# Reviewing a minibinder against Lokiarchaeota Cas2

The starting design is a helical minibinder of 68 residues, and the model cannot place it reliably on its target, the CRISPR-associated endoribonuclease Cas2 from Candidatus Lokiarchaeota archaeon. Every structure and binding outcome here is computed, and none comes from a measurement.

Target sequence: MNKKGVCVIRFIVIYDIPVEFDPIRKKISDILLSYYLIRLNYSVFFGELTYNKAEEVALKLEKVMKNVPGDVRIIPICKSCHSKVITIKSKFGDGYKVIEDILSM

Starting binder: GDEELERMSFDELVREAERLGPKLRPRDQAYVGPFLALVREFGAEDIERWKKALRRMIRRVRAKLASQ

Predicted complex (target, then binder):
């Protein structure tokens, strides 16, 4: 962790948006990508943000979601909890590429 | 698919959705109003993506109206 005022927090961002509103899903993903969050799956992102950047993201997503049915959840996760992630793969070995991206962080 | 919808301009698609939405029963209108509000707010930022979304919405509305 950095000095005071540069502390980063780990976040998982999850959104559930009806398929009819796919352009809104694109706007959300573009915002999250612009803050260098990593896509974990179709509707889940992960990364580290300072408190100020997390507030910026939340405000941008709030504006986007104003008239949108659905929700966005920004979930802080501690470092020790993140290190305990359990990955379960089927014996068919389709190895989801997003998990590999997390490990390379 | 619907060649008619594919040939419509953005404005024509908006007008068609606005014409059809009020004809739905209240339970089926759930997303049409909110959807159109977003088209008005954000449509110009990505016209082609919103046109695809409009076509999809119109097809769903037409199917619901046909079943009423």
């Amino acid at each position: 962790m950095n000095k005071k005022g540069v502390c980063v927090i780990r976040f998982i961002v999850i959104y559930d948006i009806p398929v009819e509103f796919d352009p809104i899903r694109k706007k959300i993903s573009d915002i999250l990508l612009s803050y260098y969050l990593i896509r974990l799956n179709y509707s889940v992102f992960f990364g580290e943000l300072t408190y100020n950047k997390a507030e910026e993201v939340a405000l941008k997503l709030e504006k986007v979601m104003k008239n949108v049915p659905g929700d966005v959840r920004i979930i802080p996760i501690c470092k020790s909890c993140h290190s305990k992630v359990i990955t379960i793969k089927s014996k068919f070995g389709d190895g989801y590429k997003v998990i590999e991206d997390i490990l390379s962080m | 698919g619907d060649e008619e919808l594919e040939r419509m301009s953005f404005d024509e698609l908006v007008r068609e959705a606005e014409r059809l939405g009020p004809k739905l029963r209240p339970r089926d209108q759930a997303y049409v109003g909110p959807f159109l509000a977003l088209v008005r707010e954000f449509g110009a930022e990505d016209i082609e993506r919103w046109k695809k979304a409009l076509r999809r919405m119109i097809r769903r509305v037409r199917a619901k109206l046909a079943s009423q």

Substitutions always refer to the binder. Each variant is compared with the baseline, the best design up to that point.

## A53G

Ala53, in helix 4, has no assignable contacts while the binder is unplaced. With A53G, the variant is predicted to be a looser binder than the baseline. Its position remains uncertain. Glycine may make the helix less stable.

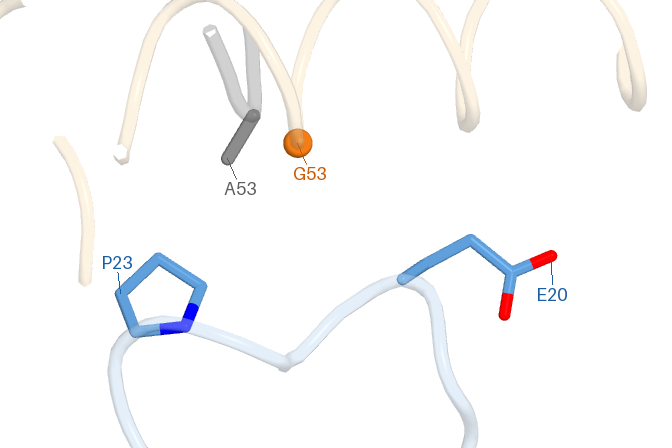
A53G near target Glu20 and Pro23, with the old side chain gray, the new one orange and target residues blue. Dashes in these pictures mark polar contacts in a single prediction; the text follows the consensus of the predictions, so the two can differ.

## F35G, E45K and R60S

Phe35 and Glu45 in helix 3 and Arg60 in helix 4 have no established partners. According to the structural model, these substitutions decrease binding. No dependable pose emerges, so the lost ring, reversed charge and shortened side chain cannot be weighed separately.

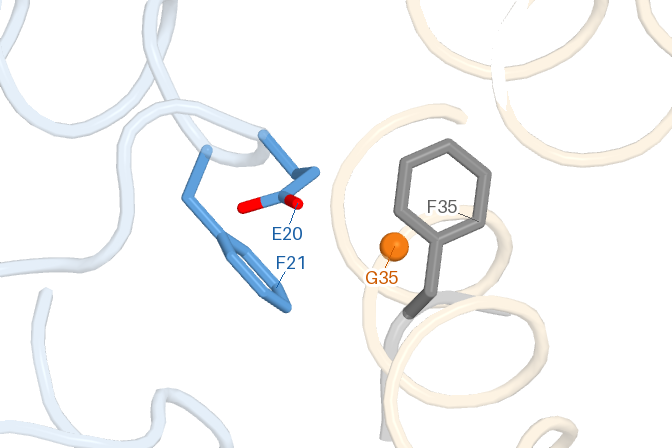
F35G near target Glu20 and Phe21.

## R60M

This variant replaces only Arg60, with uncharged methionine. The prediction for R60M: essentially no change in binding. With neither design reliably placed, this says little about what the position needs.

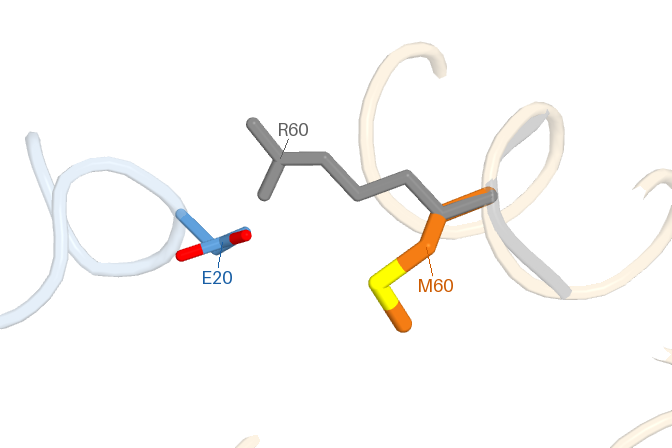
R60M near target Glu20, with the old binder superimposed on the new pose.

## R49W

Arg49, in helix 4, also lacks a known partner. As for R49W, the modelled binder ends up binding worse. The large aromatic ring brings no settled pose, and there are no contacts to explain the decline.

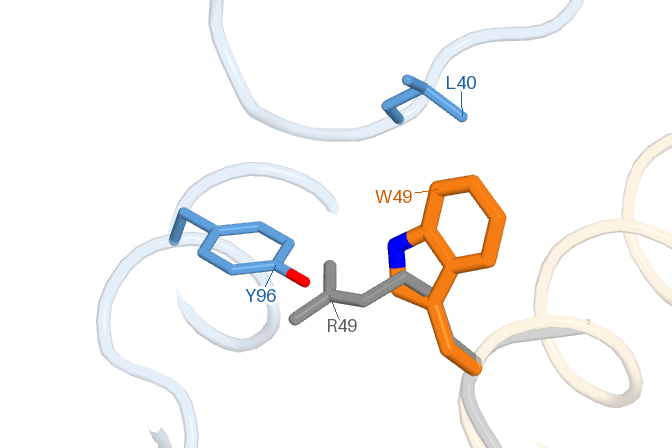
R49W near target Leu40 and Tyr96, with the old binder superimposed on the new pose.

## Y31W, L38S and W50L

These substitutions replace Tyr31 and Leu38 in helix 3 and Trp50 in helix 4, none with defined contacts. The computed verdict is a loss. Placement stays unresolved, and no single substitution can be blamed.

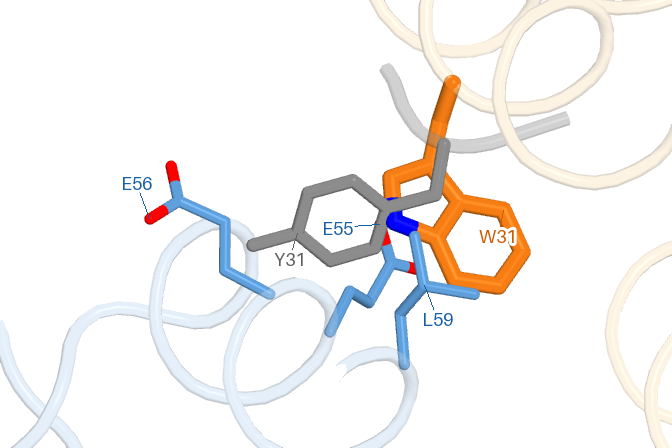
Y31W near target Glu55, Glu56 and Leu59, with the old binder superimposed on the new pose.

## F35H

Here Phe35, its partners unknown, becomes the more polar histidine. F35H is expected to weaken binding. Both glycine and histidine have now fared worse, which may reflect a need for a hydrophobic ring, though no reliable pose confirms this.

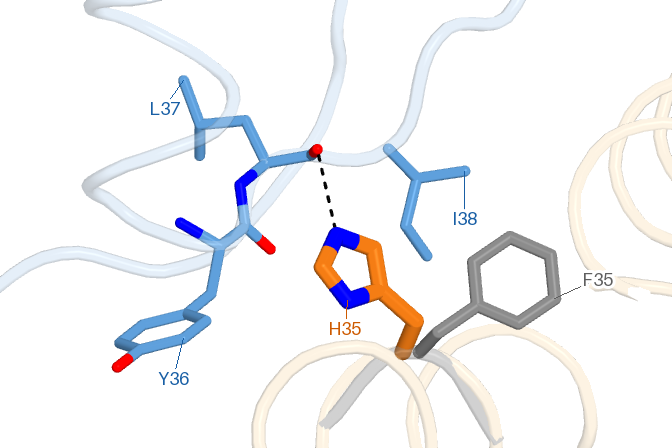
F35H near target Tyr36, Leu37 and Ile38, with the old binder superimposed on the new pose.

## F42Q, E45Y and R49M

Phe42 in helix 3 changes along with Glu45 and Arg49, all without assigned contacts. The resulting variant is modelled as a looser binder than the baseline. It too lacks a settled position, leaving the cause open.

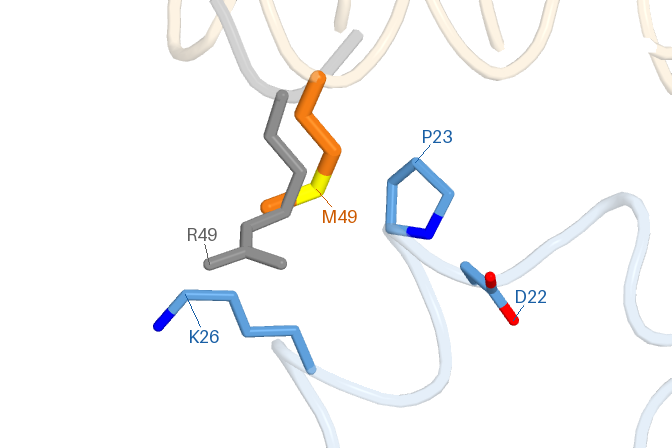
R49M near target Asp22, Pro23 and Lys26.

## L38N and F42Y

Leu38 and Phe42, a turn apart on helix 3, have no defined contacts in the starting design. According to the structural model, L38N with F42Y greatly increases binding, and this variant becomes the baseline.

The binder now takes a definite position. Asn38 rests against target Ile24 and hydrogen-bonds to the backbone of target Asn67, while Tyr42 lies against target Ile24 and Lys27. A short amide can fix a helix against exposed backbone in a way leucine cannot, and tyrosine keeps a ring while adding a polar tip suited to a lysine's surroundings. Either or both could account for the gain.

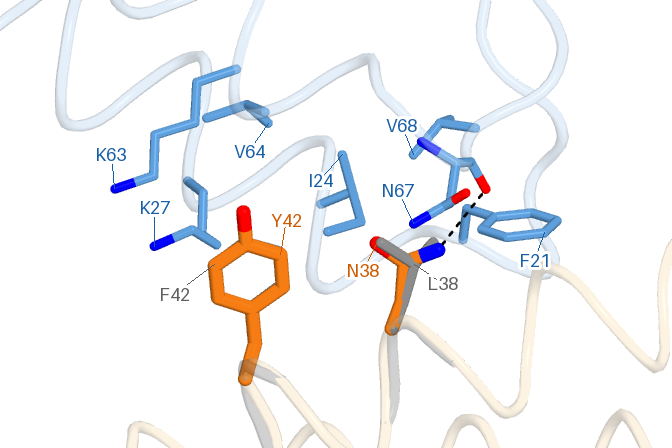
L38N and F42Y near target Ile24, Lys27 and Asn67, with the old binder superimposed on the new pose.

## N38R, R49K and R56Q

In the baseline, Asn38 holds its backbone hydrogen bond, and Arg49 forms a salt bridge with target Asp22 while lying against Pro23 and Lys26. Arg56, in helix 4, only grazes target Val19, Asp22 and Leu103. The prediction for these substitutions: a much worse binder.

The defined pose disappears. Arginine may be too long for the space Asn38 occupies, although the helix 4 changes could also contribute.

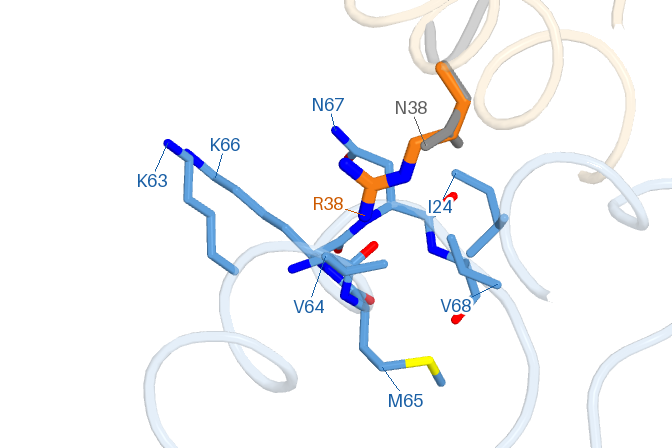
N38R near target Ile24, Val64 and Asn67, with the variant superimposed on the earlier design's pose.

## Y31W, N38T and M57K

Tyr31 contacts target Phe21 and Pro69, Asn38 contacts target Ile24 and Asn67, and Met57 in helix 4 lies against target Glu20. With these substitutions, the modelled binder ends up binding worse.

Trp31 extends its contacts to target Pro18 and Glu20, and Lys57 forms a salt bridge with Glu20. Thr38 touches target Phe21 and Ile24 but makes no backbone hydrogen bond, and the bridge from Arg49 to target Asp22 is lost. The added contacts apparently fail to make up for those losses.

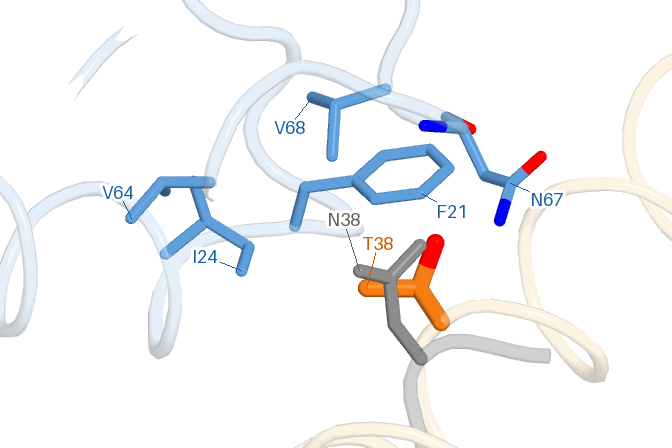
N38T near target Phe21, Ile24 and Asn67.

## P34Y, R40A and S67A

Pro34, in helix 3, brushes target Phe21 and Asn67. Binder Arg40 in helix 3 and Ser67 in helix 4 make no consistent contact. The computed verdict is a gain, and all three substitutions enter the baseline.

Tyr34 lies against target Asn67. Elsewhere, Tyr31 gains a hydrogen bond to target Glu20, and Arg56 settles against the same residue. Replacing proline may regularize helix 3 as well as adding surface. The alanines stay clear of the target but favor helix formation, so the credit cannot be assigned.

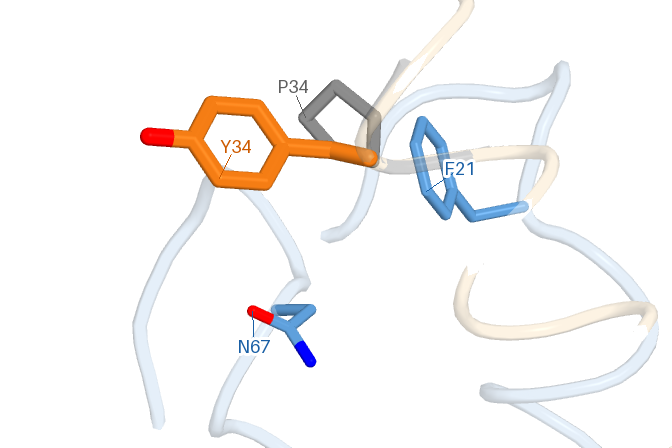
P34Y near target Phe21 and Asn67.

## N38Q and R49E

Asn38 is bonded to the backbone of target Asn67. Arg49 lies against target Pro23 and Lys26, close to the lysine's like charge. Together, N38Q and R49E are expected to weaken binding sharply.

Gln38 touches target Phe21, Ile24, Asn67 and Val68, and its hydrogen bond moves to the backbone of Val64. Glu49 keeps the contacts Arg49 had, and binder Asp46 and Arg56 gain salt bridges to target Lys26 and Asp22, respectively. However, Tyr34 leaves target Asn67 and Arg56 leaves target Glu20. The longer amide or the reversed charge may shift the binder into a poorer fit despite the new bridges.

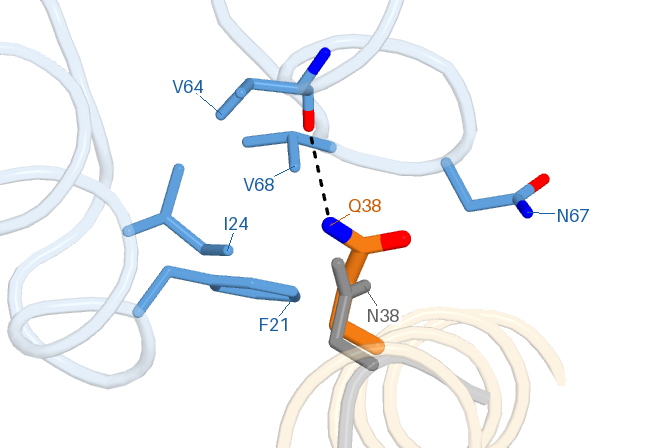
N38Q near target Phe21, Ile24, Val64, Asn67 and Val68.

## A63R

Binder Ala63, in helix 4, has no persistent contact with Cas2. With A63R, the variant is predicted to bind about as tightly as the baseline, which stays unchanged. The arginine finds no partner either, consistent with a position outside the interface.

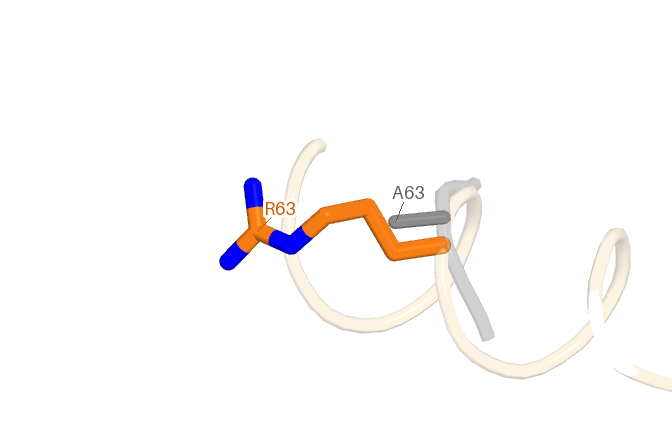
A63R, with no target residue close enough to be drawn.

## N38V, E41G and R60I

Asn38 sits against target Ile24 and Asn67, Glu41 in helix 3 skims target Lys66, and Arg60 lies against target Glu20 in a salt bridge. According to the structural model, these substitutions greatly decrease binding.

The binder can no longer be placed reliably. Valine has no side-chain hydrogen bond to offer, isoleucine cannot pair with a charge, and glycine may loosen helix 3. Any of these could matter.

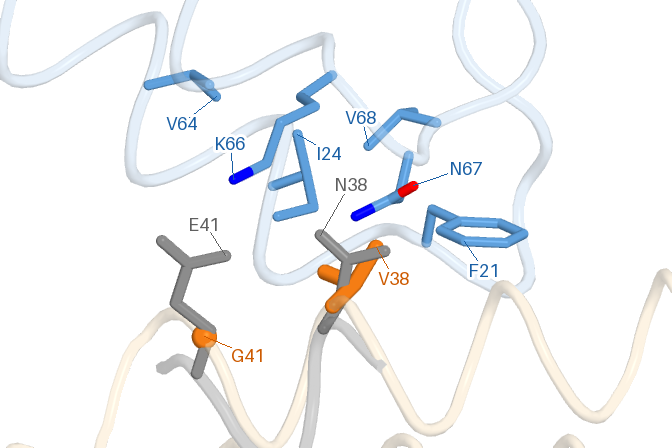
N38V and E41G near target Ile24, Lys66 and Asn67, with the variant superimposed on the earlier design's pose.

## R49M and K52Q

Arg49 lies against target Pro23 and Lys26, and Lys52 in helix 4 just reaches target Ser104. The prediction for this pair: a worse binder.

Met49 preserves the contacts without the like charge, but Gln52 has no lasting partner and Arg56 loses contact with target Glu20. Helix 4 may sit less well. As in the variant with Glu49, removing the apparent repulsion brings no net benefit in this combination.

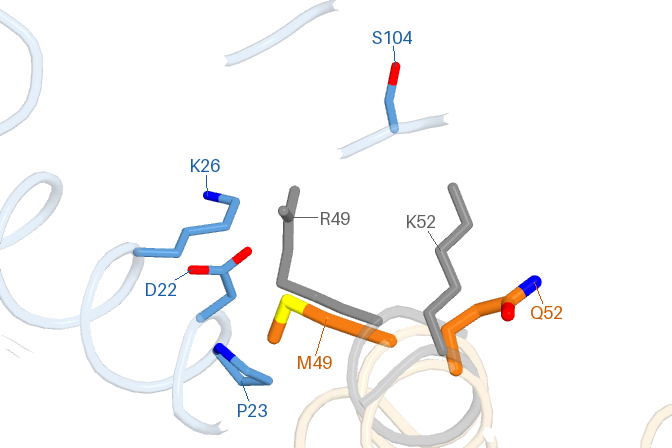
R49M and K52Q near target Asp22, Pro23, Lys26 and Ser104.

## V61A

Val61, in helix 4, makes no regular contact with the target. As for V61A, the modelled binder ends up binding better, and it becomes the baseline. Ala61 also stays off the target, so its contacts do not explain the gain. Alanine suits a helix better than branched valine, which may help indirectly.

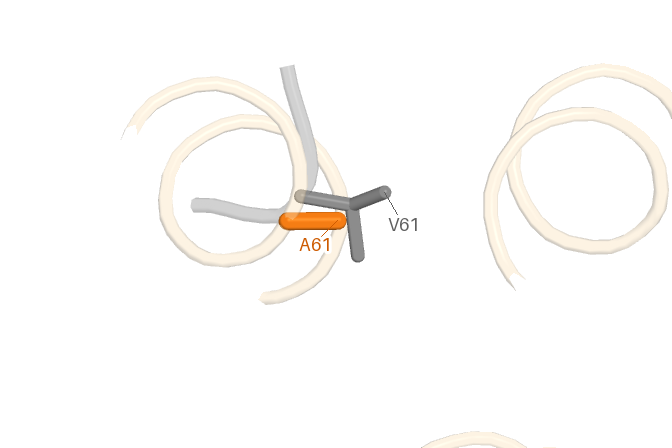
V61A, with no target residue close enough to be drawn.

## N38F and K52V

Asn38 retains its contacts with target Ile24 and Asn67, and Lys52 now hydrogen-bonds to the backbone of target Ser104. The computed verdict is a large loss.

No dependable pose remains. Neither replacement side chain can form a hydrogen bond, and phenylalanine may also crowd the site. Their effects cannot be separated.

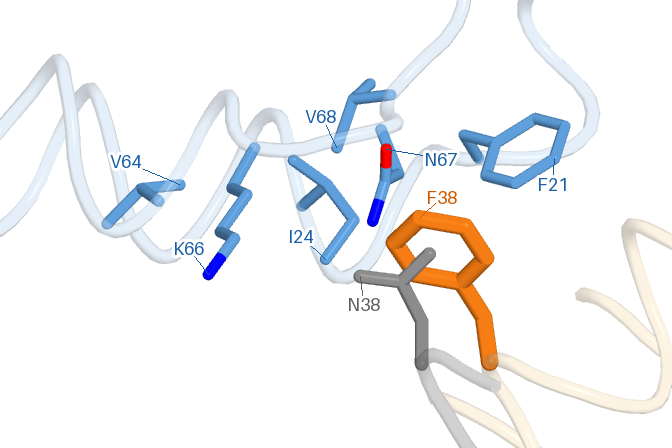
N38F near target Phe21, Ile24 and Asn67.

## The resulting design

The best design carries P34Y, L38N, R40A, F42Y, V61A and S67A. It is predicted to bind far better than the start, with a confidently modelled interface.

Final binder: GDEELERMSFDELVREAERLGPKLRPRDQAYVGYFLANVAEYGAEDIERWKKALRRMIRRARAKLAAQ

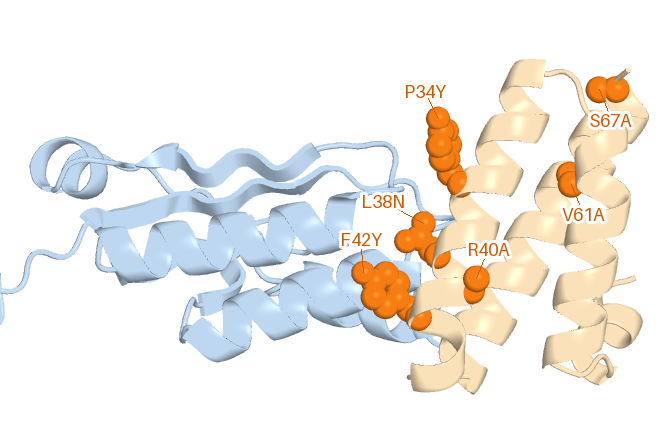
The whole final complex, with the target pale blue, the binder pale orange and side chains that differ from the start as orange spheres.

## What the predictions favor against Cas2

The favored site spans the target's loop around Glu20 and Phe21, the helix bearing Pro23, Ile24, Lys26 and Lys27, and the loop from Asn67 to Pro69.

On binder helix 3, the predictions favor asparagine at 38, a short amide that reaches the backbone of target Asn67, and tyrosine at 42, against target Ile24 and Lys27. The rings of Tyr31 and Phe35 cover target Glu20 and Phe21, with Tyr31 adding a hydrogen bond to Glu20. Small Ala37 meets target Asn67, and acidic Glu45 pairs with target Lys27. Tyr34 arrives in a favorable variant but is not among the final interface contacts.

On helix 4, nonpolar Trp50 and Ala53 cover target Pro23, with Trp50 also reaching Ile24. The long side chains of Arg56, Met57 and Arg60 gather at target Glu20, where Arg60 forms a salt bridge. Arg49 lies against target Pro23 and Lys26, and Lys52 bonds to the backbone of target Ser104. Away from the interface, alanine is favored over valine at 61.

The predictions argue against replacing Asn38, Arg49 or Lys52, although once the binder has a pose these are changed only in combinations. Every variant that puts glycine in a helix also fares worse. Extra salt bridges or broader contact are not favored when they come at the cost of the existing fit, especially the hydrogen bond from Asn38 to the backbone of target Asn67.